This site on the Actinomycetes UPF0225 protein DZG00_07245 poses a problem of mixed chemistry. Its loops carry aspartates around a tryptophan, while its strands carry arginines around a phenylalanine. A binder has to accommodate both charges and cover the rings among them.

Here the binder is an antibody Fv, examined through a ranked series of variants. All structures and binding effects are computed predictions, not measurements.

Target sequence: MTRLTPAAPWSTPDDDAWCPCTSGDPYGACCGPLHRGDARAPTAERLMRSRFAAYSRGDAAYLARSWHPSTRPEEIELDASVRWFRLTIHRTSLGGLDDATGVVDFEAAFRQGGERGSQREASRFVRHAGSWTYLDAL

Starting Fv: VH: QVQLVQSGAEVKKPGASVKVSCKAFGYTFTDHYIHWVRQAPGQGLEWVGWINPKSGVTNYAQKFQGRVTMTRDTSISTAYMELSRLRSDDTAVYYCARQAKGSPPFDIWGQGTMVTVSS VL: DIQMTQSPSSVSASVGDRVTIACRASESIGDYLNWYQQRPGKAPQLLIYAIDILQSGVPSRFSGSGSGTDFTLTINSLQPEDFATYYCQQALKFSATFGGGTKLEIK

Backbone model:
């Protein structure tokens, strides 16, 4: 019988640390409470930032529970050789406090093998049981 | 055009207090943390603390806990650092620096305020 | 606190030389390493952030490299205006710490 809990994060930032989501705030005032389960993301954009930070930390458990059940993979495999270092939110469509759906168009910068790269994507978000969840990429 | 302008030099006696101001120009003051960094004559840079101008929340280096107070007035885009119970080894240039938006570096620095504490 | 150690404390070099400055962190700081230039009597200025990204307006003769705990600032083809003191900074935490500085004297 395989273990049902995801692997532990590679790291857990101090609350005084720069938040990996690159918002410009300390982790404890930004993504930390979301990752610990002390709060929910109020908007699709905030969820996207928290998921980017989770990728940076290798927090597969947070990625799994913030993923819509209909699209969530059985196992989440994270590549520790990819160092995500900057998230730019270019635009959002819906995804506000009272919305049921949202789209976040973002650019994620990374380093791998000594080189820099970036990825531009638009992601869909929907509420599930009252919480924002990641649905899929457009 | 983006700049931080600090108050003028101060000469103080041991035991006194000093309050340094840092006025922001050319950007949205509440979008950026303000850090305070000091440099004693001939020495390197020493971090003193930060303030989030939006919320007024602060964090101070342990060395300065109980002696430093950082405040701001958002209506005039100005941050303040007050250091009390001054000693001769508090003699330094005190800088304010803006944290870049969405990025850790300090991208804009004030010109510095020399504080001299003579025994 | 994360300790930042710079070496050398000073260096003399000629215009046109290549100069390297080392910075070491007491623990891994990931990509959260910045470099500042401070000319005599002036405030520090941001030179490089995130190890190797040049601040806008910084000449391409400046470069940064390194990872984890060991980092290097390199100046290729040294110019007279590069006479200054250089500081590394960890920015993993908001309670930032700086290296002791490297004074570059142009000879």
């Amino acid at each position: 019988m395989t273990r049902l809990t995801p692997a532990a994060p590679w790291s857990t930032p101090d609350d005084d640390a720069w938040c990996p989501c690159t918002s410009g705030d300390p982790y404890g005032a930004c993504c930390g409470p979301l990752h610990r389960g002390d709060a929910r993301a109020p908007t699709a954009e905030r969820l996207m930032r928290s998921r980017f930070a989770a990728y940076s930390r290798g927090d597969a458990a947070y990625l799994a529970r913030s993923w819509h059940p209909s699209t969530r993979p059985e196992e989440i495999e994270l590549d520790a050789s990819v160092r995500w270092f900057r998230l730019t939110i270019h635009r959002t469509s819906l995804g506000g406090l009272d919305d049921a759906t949202g789209v976040v168009d973002f650019e994620a910068a990374f380093r791998q093998g000594g080189e820099r790269g970036s990825q531009r994507e638009a992601s869909r978000f929907v509420r599930h049981a009252g919480s924002w969840t990641y649905l899929d990429a457009l | 055009q983006v700049q931080l302008v600090q108050s003028g030099a101060e000469v103080k006696k041991p035991g006194a207090s000093v309050k340094v101001s840092c006025k922001a120009f050319g950007y949205t003051f509440t979008d950026h943390y303000i850090h305070w960094v000091r440099q004693a004559p001939g020495q390197g840079l020493e971090w003193v603390g930060w303030i989030n101008p939006k919320s007024g929340v602060t964090n101070y280096a342990q060395k300065f806990q109980g002696r430093v107070t950082m405040t701001r007035d958002t209506s005039i885009s100005t941050a303040y650092m007050e250091l009390s119970r001054l000693r001769s080894d508090d003699t330094a240039v005190y800088y304010c620096a803006r944290q870049a938006k969405g990025s850790p570096p300090f991208d804009i620095w004030g010109q510095g305020t020399m504080v001299t504490v003579s025994s | 606190d994360i300790q930042m150690t710079q070496s050398p404390s000073s260096v003399s070099a000629s215009v046109g030389d290549r100069v390297t400055i080392a910075c070491r962190a007491s623990e891994s700081i990931g990509d959260y390493l910045n470099w500042y230039q401070q000319r005599p009597g002036k405030a520090p200025q941001l030179l490089i952030y995130a190890i190797d990204i040049l601040q806008s307006g910084v000449p391409s003769r400046f470069s940064g490299s390194g990872s984890g705990t060991d980092f290097t600032l390199t100046i290729n083809s040294l110019q007279p205006e590069d006479f200054a003191t250089y500081y590394c900074q960890q920015a993993l935490k908001f309670s930032a710490t700086f290296g002791g500085g490297t004074k570059l004297e142009i000879k």

H: and L: mark the binder's heavy and light chains, and target residues have no prefix. Numbering is sequential along each chain. Each variant is built on and compared with the baseline, the best design so far.

## Variant 1

Q: Is L:F94H predicted to hurt binding?

A: No, it helps, and this becomes the baseline. In CDR-L3, phenylalanine lies against A17, W18, D25 and P26, with a backbone hydrogen bond to D16. Histidine rests on D16 and W18 and bonds to the D16 backbone through its side chain. H:Y33 and H:W50 also settle against W18, so a smaller, polar residue may let its neighbours fit better.

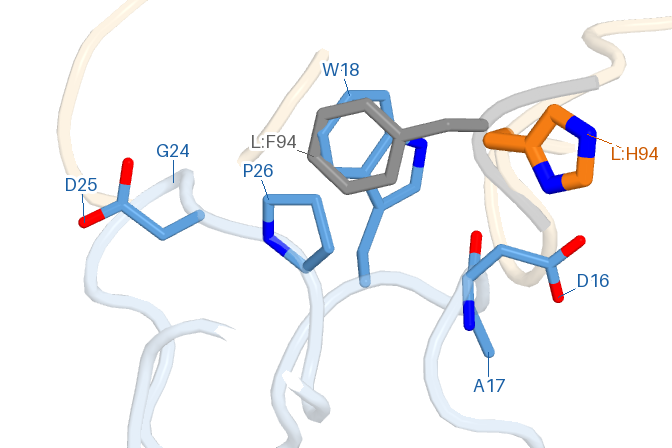
L:F94H beside D16, W18 and P26, with the old side chain gray, the new one orange and target residues blue. Only one of the repeated predictions is pictured each time, with dashes for its possible hydrogen bonds; the discussion ignores those that don't recur across predictions.

## Variant 2

Q: Following H:Y33F+L:D31I+L:K93D+L:H94P, how does the binder compare with the baseline?

A: It is predicted to bind far worse. The variant cannot be placed reliably on the target, so its contacts are unknown. The substitutions remove the groups that link H:Y33 to D25, L:D31 to R83 and R111, and L:H94 to D16, and add an acid near an acidic loop. None can be blamed individually.

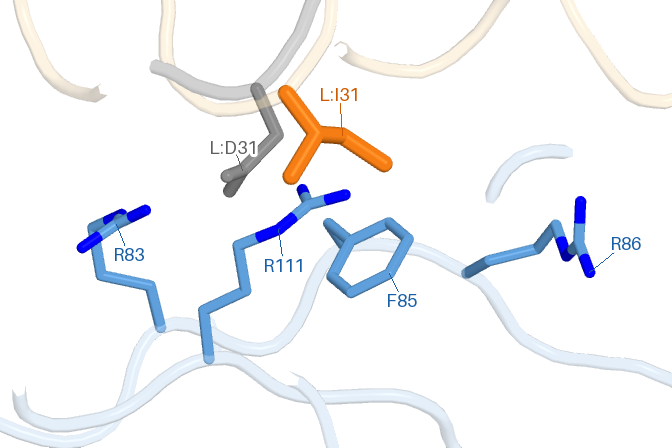
L:D31I near R83, F85 and R111, with the variant overlaid on the baseline's pose.

## Variant 3

Q: Does H:Q99F reduce modelled binding?

A: Yes, it reduces it. Either residue at this CDR-H3 position touches W18, but only glutamine hydrogen-bonds to the G24 backbone. H:P104 also loses contact with W18. The ring's packing against G24 apparently fails to repay these losses.

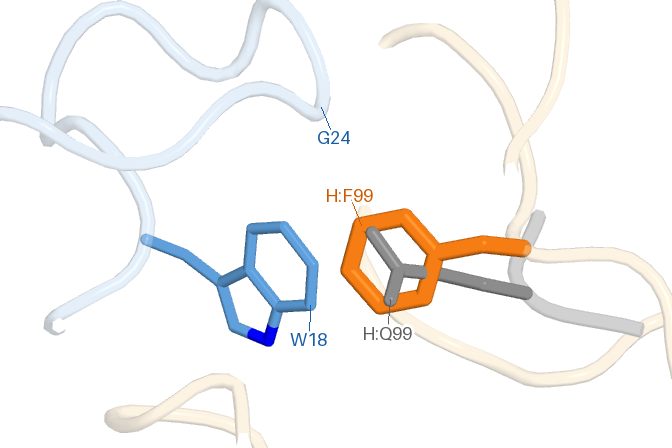
H:Q99F beside W18 and G24.

## Variant 4

Q: Would one expect H:G102H+L:Y32F+L:I53F+L:K93F to bind less well than the baseline?

A: Yes, weaker binding is expected. H:H102 reaches R86, L:F53 adds F85 and R111, and L:F93 covers D14, D16 and A17, while L:32 stays peripheral. However, H:W50 leaves W18, and L:D31 no longer packs against F85 and R111. The added rings may unsettle the existing fit.

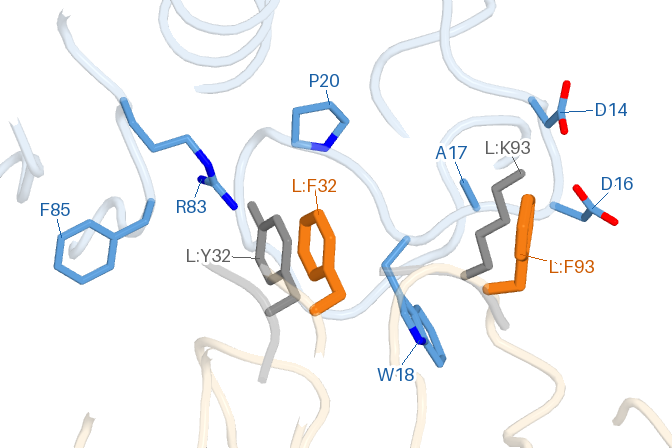
L:K93F and L:Y32F with D14, D16, W18, R83 and F85.

## Variant 5

Q: Which way does predicted affinity move with L:D31L?

A: Sharply downward. This CDR-L1 aspartate forms salt bridges with R83 and R111. Leucine can lean on R83 and F85 but offers no countercharge, and L:A50 and L:I51 lose packing too. The arginines seem to need a carboxylate here.

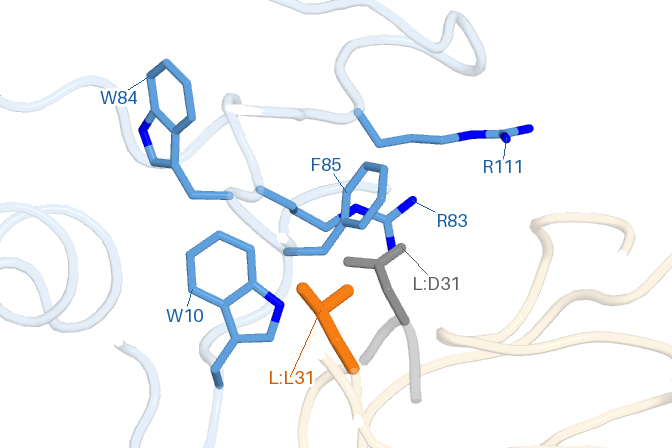
L:D31L among R83, F85 and R111.

## Variant 6

Q: Does L:I53D hurt computed binding?

A: Yes, it does. The CDR-L2 isoleucine rests against R116, whereas aspartate forms salt bridges with R86 and R116. These may not repay the cost of losing nonpolar contact and stripping water from another acid next to L:D52.

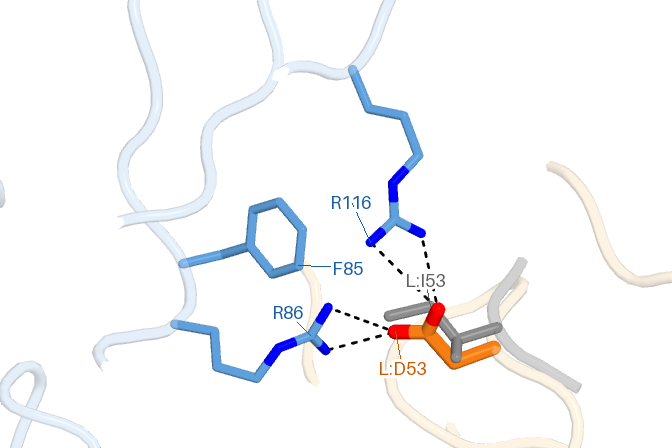
L:I53D with F85, R86 and R116.

## Variant 7

Q: After L:H94T, how does binding compare with the baseline?

A: It is predicted to be far stronger, and the substitution is carried forward. Like histidine, threonine hydrogen-bonds to the D16 backbone through its side chain. It also pairs backbone to backbone with D16 and extends the packing to A17 and P26. A short hydroxyl-bearing residue probably lets the loops sit closer.

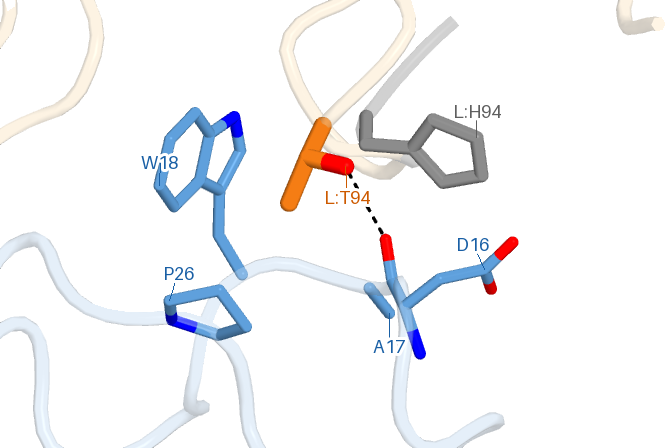
L:H94T beside D16, A17, W18 and P26.

## Variant 8

Q: Does L:I53R reduce predicted binding?

A: Yes, it reduces it. Isoleucine covers F85 and R116, while arginine gives up F85 and brings a positive charge close to R116. Neighbouring residues also lose packing on F85 and R111. Since either charge fares worse, this position seems to prefer a nonpolar side chain.

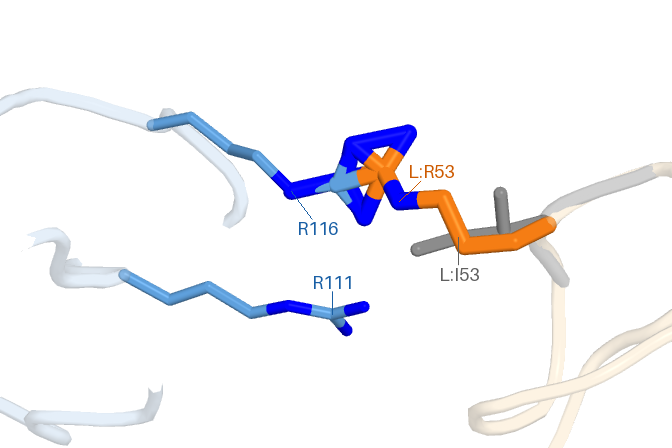
L:I53R near R111 and R116, with the baseline binder overlaid on the new pose.

## Variant 9

Q: Is H:Y33T+H:H35Y+L:Y49T+L:L92N expected to bind less well than the baseline?

A: Yes, much weaker binding is predicted. Shortening H:Y33 sacrifices its packing on W18 and P26 and its bond to D25. Hydrogen bonds from framework residue L:Y49 to R86, the L:92 backbone to W18, and H:Q99 to G24 also disappear. H:Y35 meets W18 and H:N52 picks up D25, apparently without making up the difference.

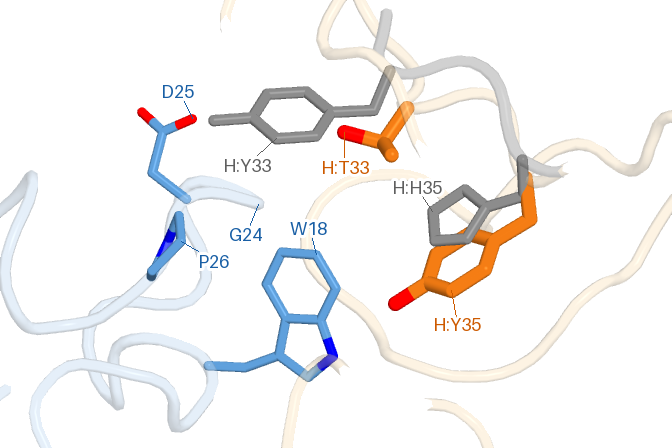
H:Y33T and H:H35Y with W18, G24, D25 and P26.

## Variant 10

Q: Where does computed affinity move with H:P104L?

A: Essentially nowhere, so the baseline stands. Proline and leucine both lie against W18 from CDR-H3, suggesting that either nonpolar shape serves.

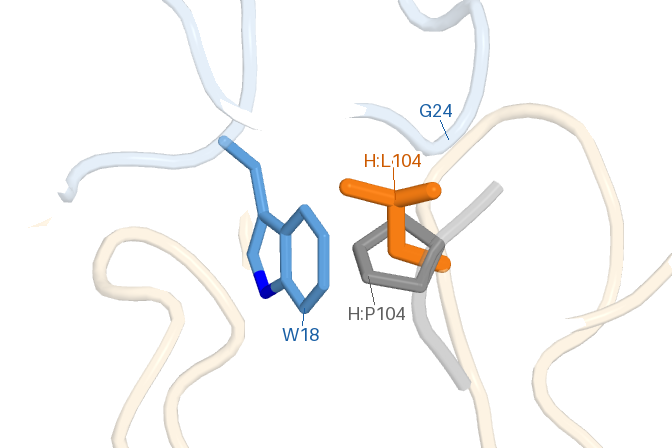
H:P104L beside W18 and G24.

## Variant 11

Q: Does L:L92Y hurt modelled binding?

A: No, it is essentially unchanged, and the baseline keeps leucine. Tyrosine adds contact with A17, and L:K93 gains a salt bridge to D16, without evident benefit. The hydrogen bond to W18 runs between backbones and survives, which may explain the tolerance.

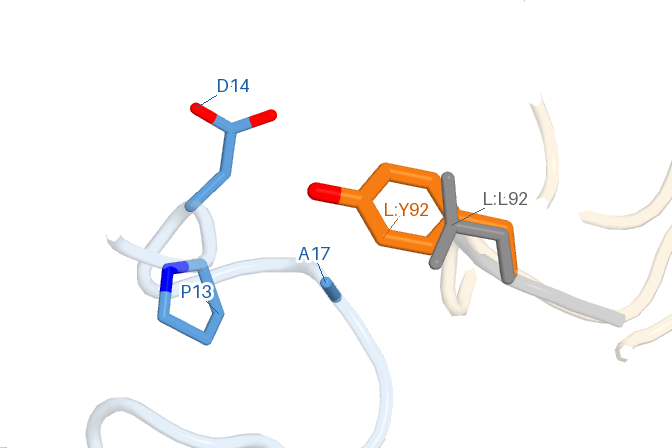
L:L92Y near P13, D14 and A17.

## Variant 12

Q: Following L:T94S, how does the binder compare with the baseline?

A: It is predicted to bind comparably, and threonine stays. Serine preserves the hydrogen bonding to D16 but packs only against W18. The hydroxyl and small size therefore seem to matter more than threonine's methyl group.

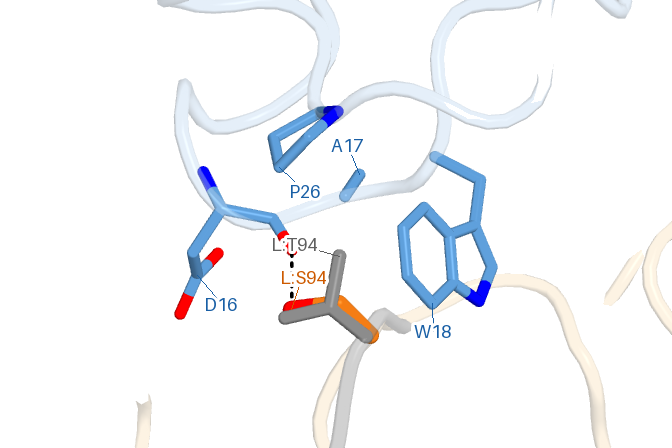
L:T94S beside D16, A17, W18 and P26.

## Variant 13

Q: Is H:G102N expected to reduce binding?

A: No, predicted binding holds, and the baseline is unchanged. Glycine in CDR-H3 only grazes T22. Asparagine also brushes R86, L87 and T88 but forms nothing firm.

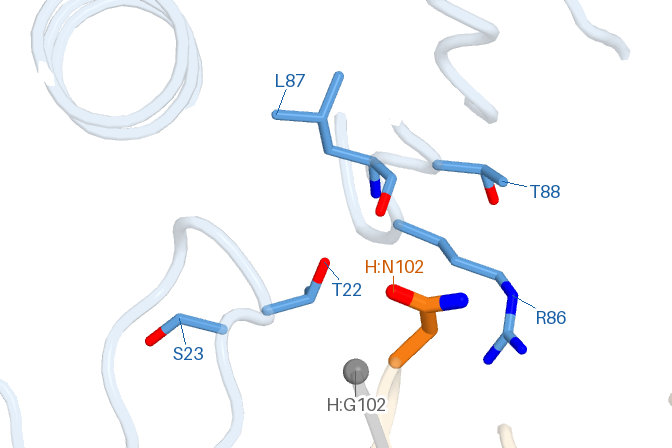
H:G102N near T22, R86, L87 and T88.

## Variant 14

Q: Would one expect H:Y33G+H:G102A+L:Y49F+L:T94S to bind less well?

A: Yes, far weaker binding is expected. H:G33 abandons W18, D25 and P26, and L:F49 loses R86, although H:A102 now touches that arginine. Because L:T94S is tolerated alone, the lost tyrosine contacts are the likelier causes, but their effects are not separated.

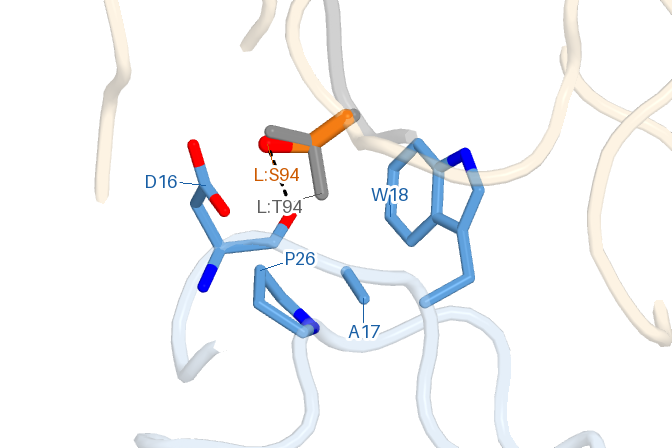
L:T94S within this combination, beside D16, A17, W18 and P26.

## Variant 15

Q: Which way does predicted affinity move with H:H32N+H:Q99N+H:G102D+L:T94F?

A: Steeply downward. L:F94 loses the hydrogen bonding to D16, H:N99 no longer bonds to G24, and H:Y33 and H:W50 come off W18. H:D102 gains a backbone bond to T22, while H:32 has no lasting contact either way. The result fits phenylalanine's earlier showing at L:94 without isolating it.

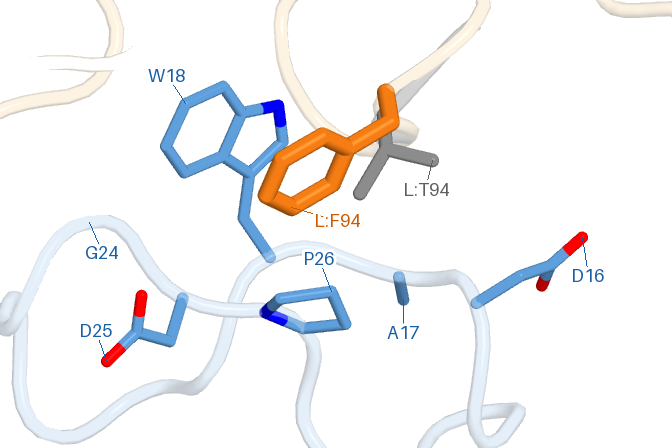
L:T94F with D16, W18, D25 and P26.

## Variant 16

Q: Does H:Q99F+H:P104L+H:P105A+L:L92Y hurt predicted binding?

A: No, it helps, and the whole set enters the baseline. H:F99 keeps W18 but loses the G24 bond, H:L104 shifts to T22, and H:105 remains off the target. L:Y92 adds A17, and L:K93 forms a salt bridge with D16.

Tried singly, H:Q99F is unfavorable on an earlier baseline, and H:P104L and L:L92Y are neutral. Replacing adjacent prolines may let CDR-H3 accommodate the ring, but the contacts alone do not explain the gain.

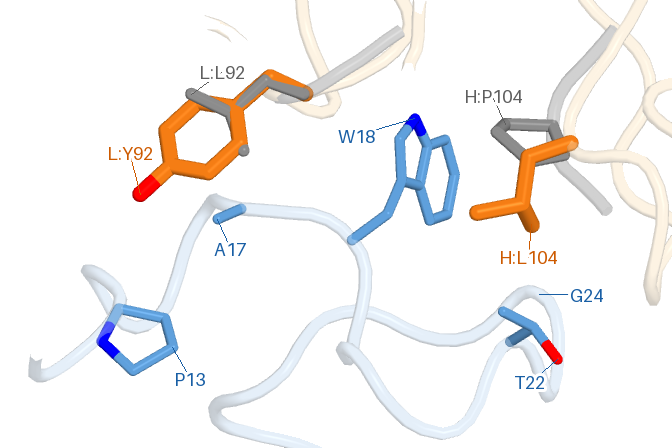
L:L92Y and H:P104L with A17, W18 and T22.

## Variant 17

Q: After H:Y33F, how does binding compare with the baseline?

A: It is predicted to be comparable, and tyrosine stays. Phenylalanine loses the hydrogen bond to D25 but still covers W18 and P26, suggesting that the ring does most of the work at this CDR-H1 position.

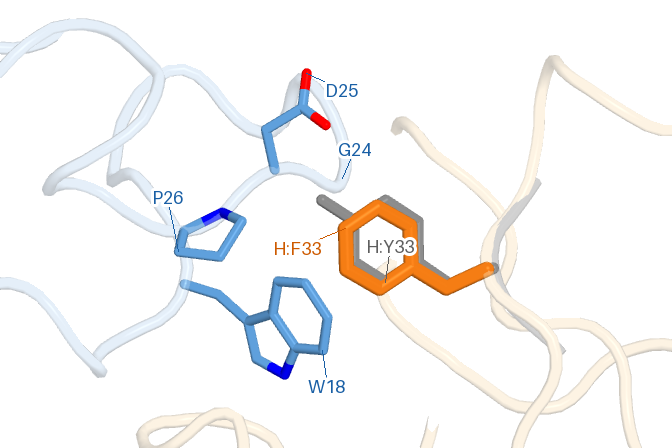
H:Y33F beside W18, D25 and P26.

## The resulting design

Variant 16 is the best overall and is predicted to bind far better than the start, from which it differs by H:Q99F+H:P104L+H:P105A+L:L92Y+L:F94T.

Final Fv: VH: QVQLVQSGAEVKKPGASVKVSCKAFGYTFTDHYIHWVRQAPGQGLEWVGWINPKSGVTNYAQKFQGRVTMTRDTSISTAYMELSRLRSDDTAVYYCARFAKGSLAFDIWGQGTMVTVSS VL: DIQMTQSPSSVSASVGDRVTIACRASESIGDYLNWYQQRPGKAPQLLIYAIDILQSGVPSRFSGSGSGTDFTLTINSLQPEDFATYYCQQAYKTSATFGGGTKLEIK

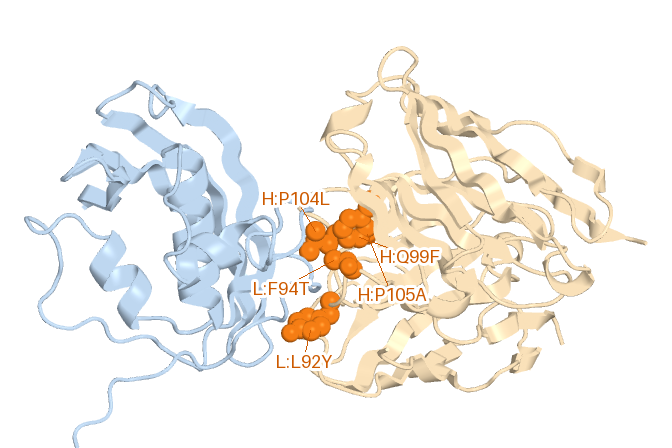
The final complex, with the target pale blue, the binder pale orange and side chains that differ from the start as orange spheres.

## What this target wants

At the acidic loops, the predictions favor a small hydroxyl-bearing residue, threonine or serine, at L:94 to bond with the D16 backbone. They also favor an aromatic ring at H:33 over W18 and P26. In the final model, H:H35, H:W50 and H:F99 help enclose W18, the L:92 backbone bonds to it, and L:K93 pairs with D14 and D16.

At the basic strands, they favor an acid at L:31 facing R83 and R111, and nonpolar isoleucine at L:53 against F85 and R116. L:D52 pairs with R111 and R116, and L:Y49 bonds to R86. Both look worth keeping, though neither is tested alone.

The predictions disfavor a bulky ring at L:94, a hydrophobic residue at L:31, either charge at L:53, and H:Q99F by itself. H:102, H:104 and L:92 allow some variation, and CDR-H3 substitutions are best judged together with their neighbours.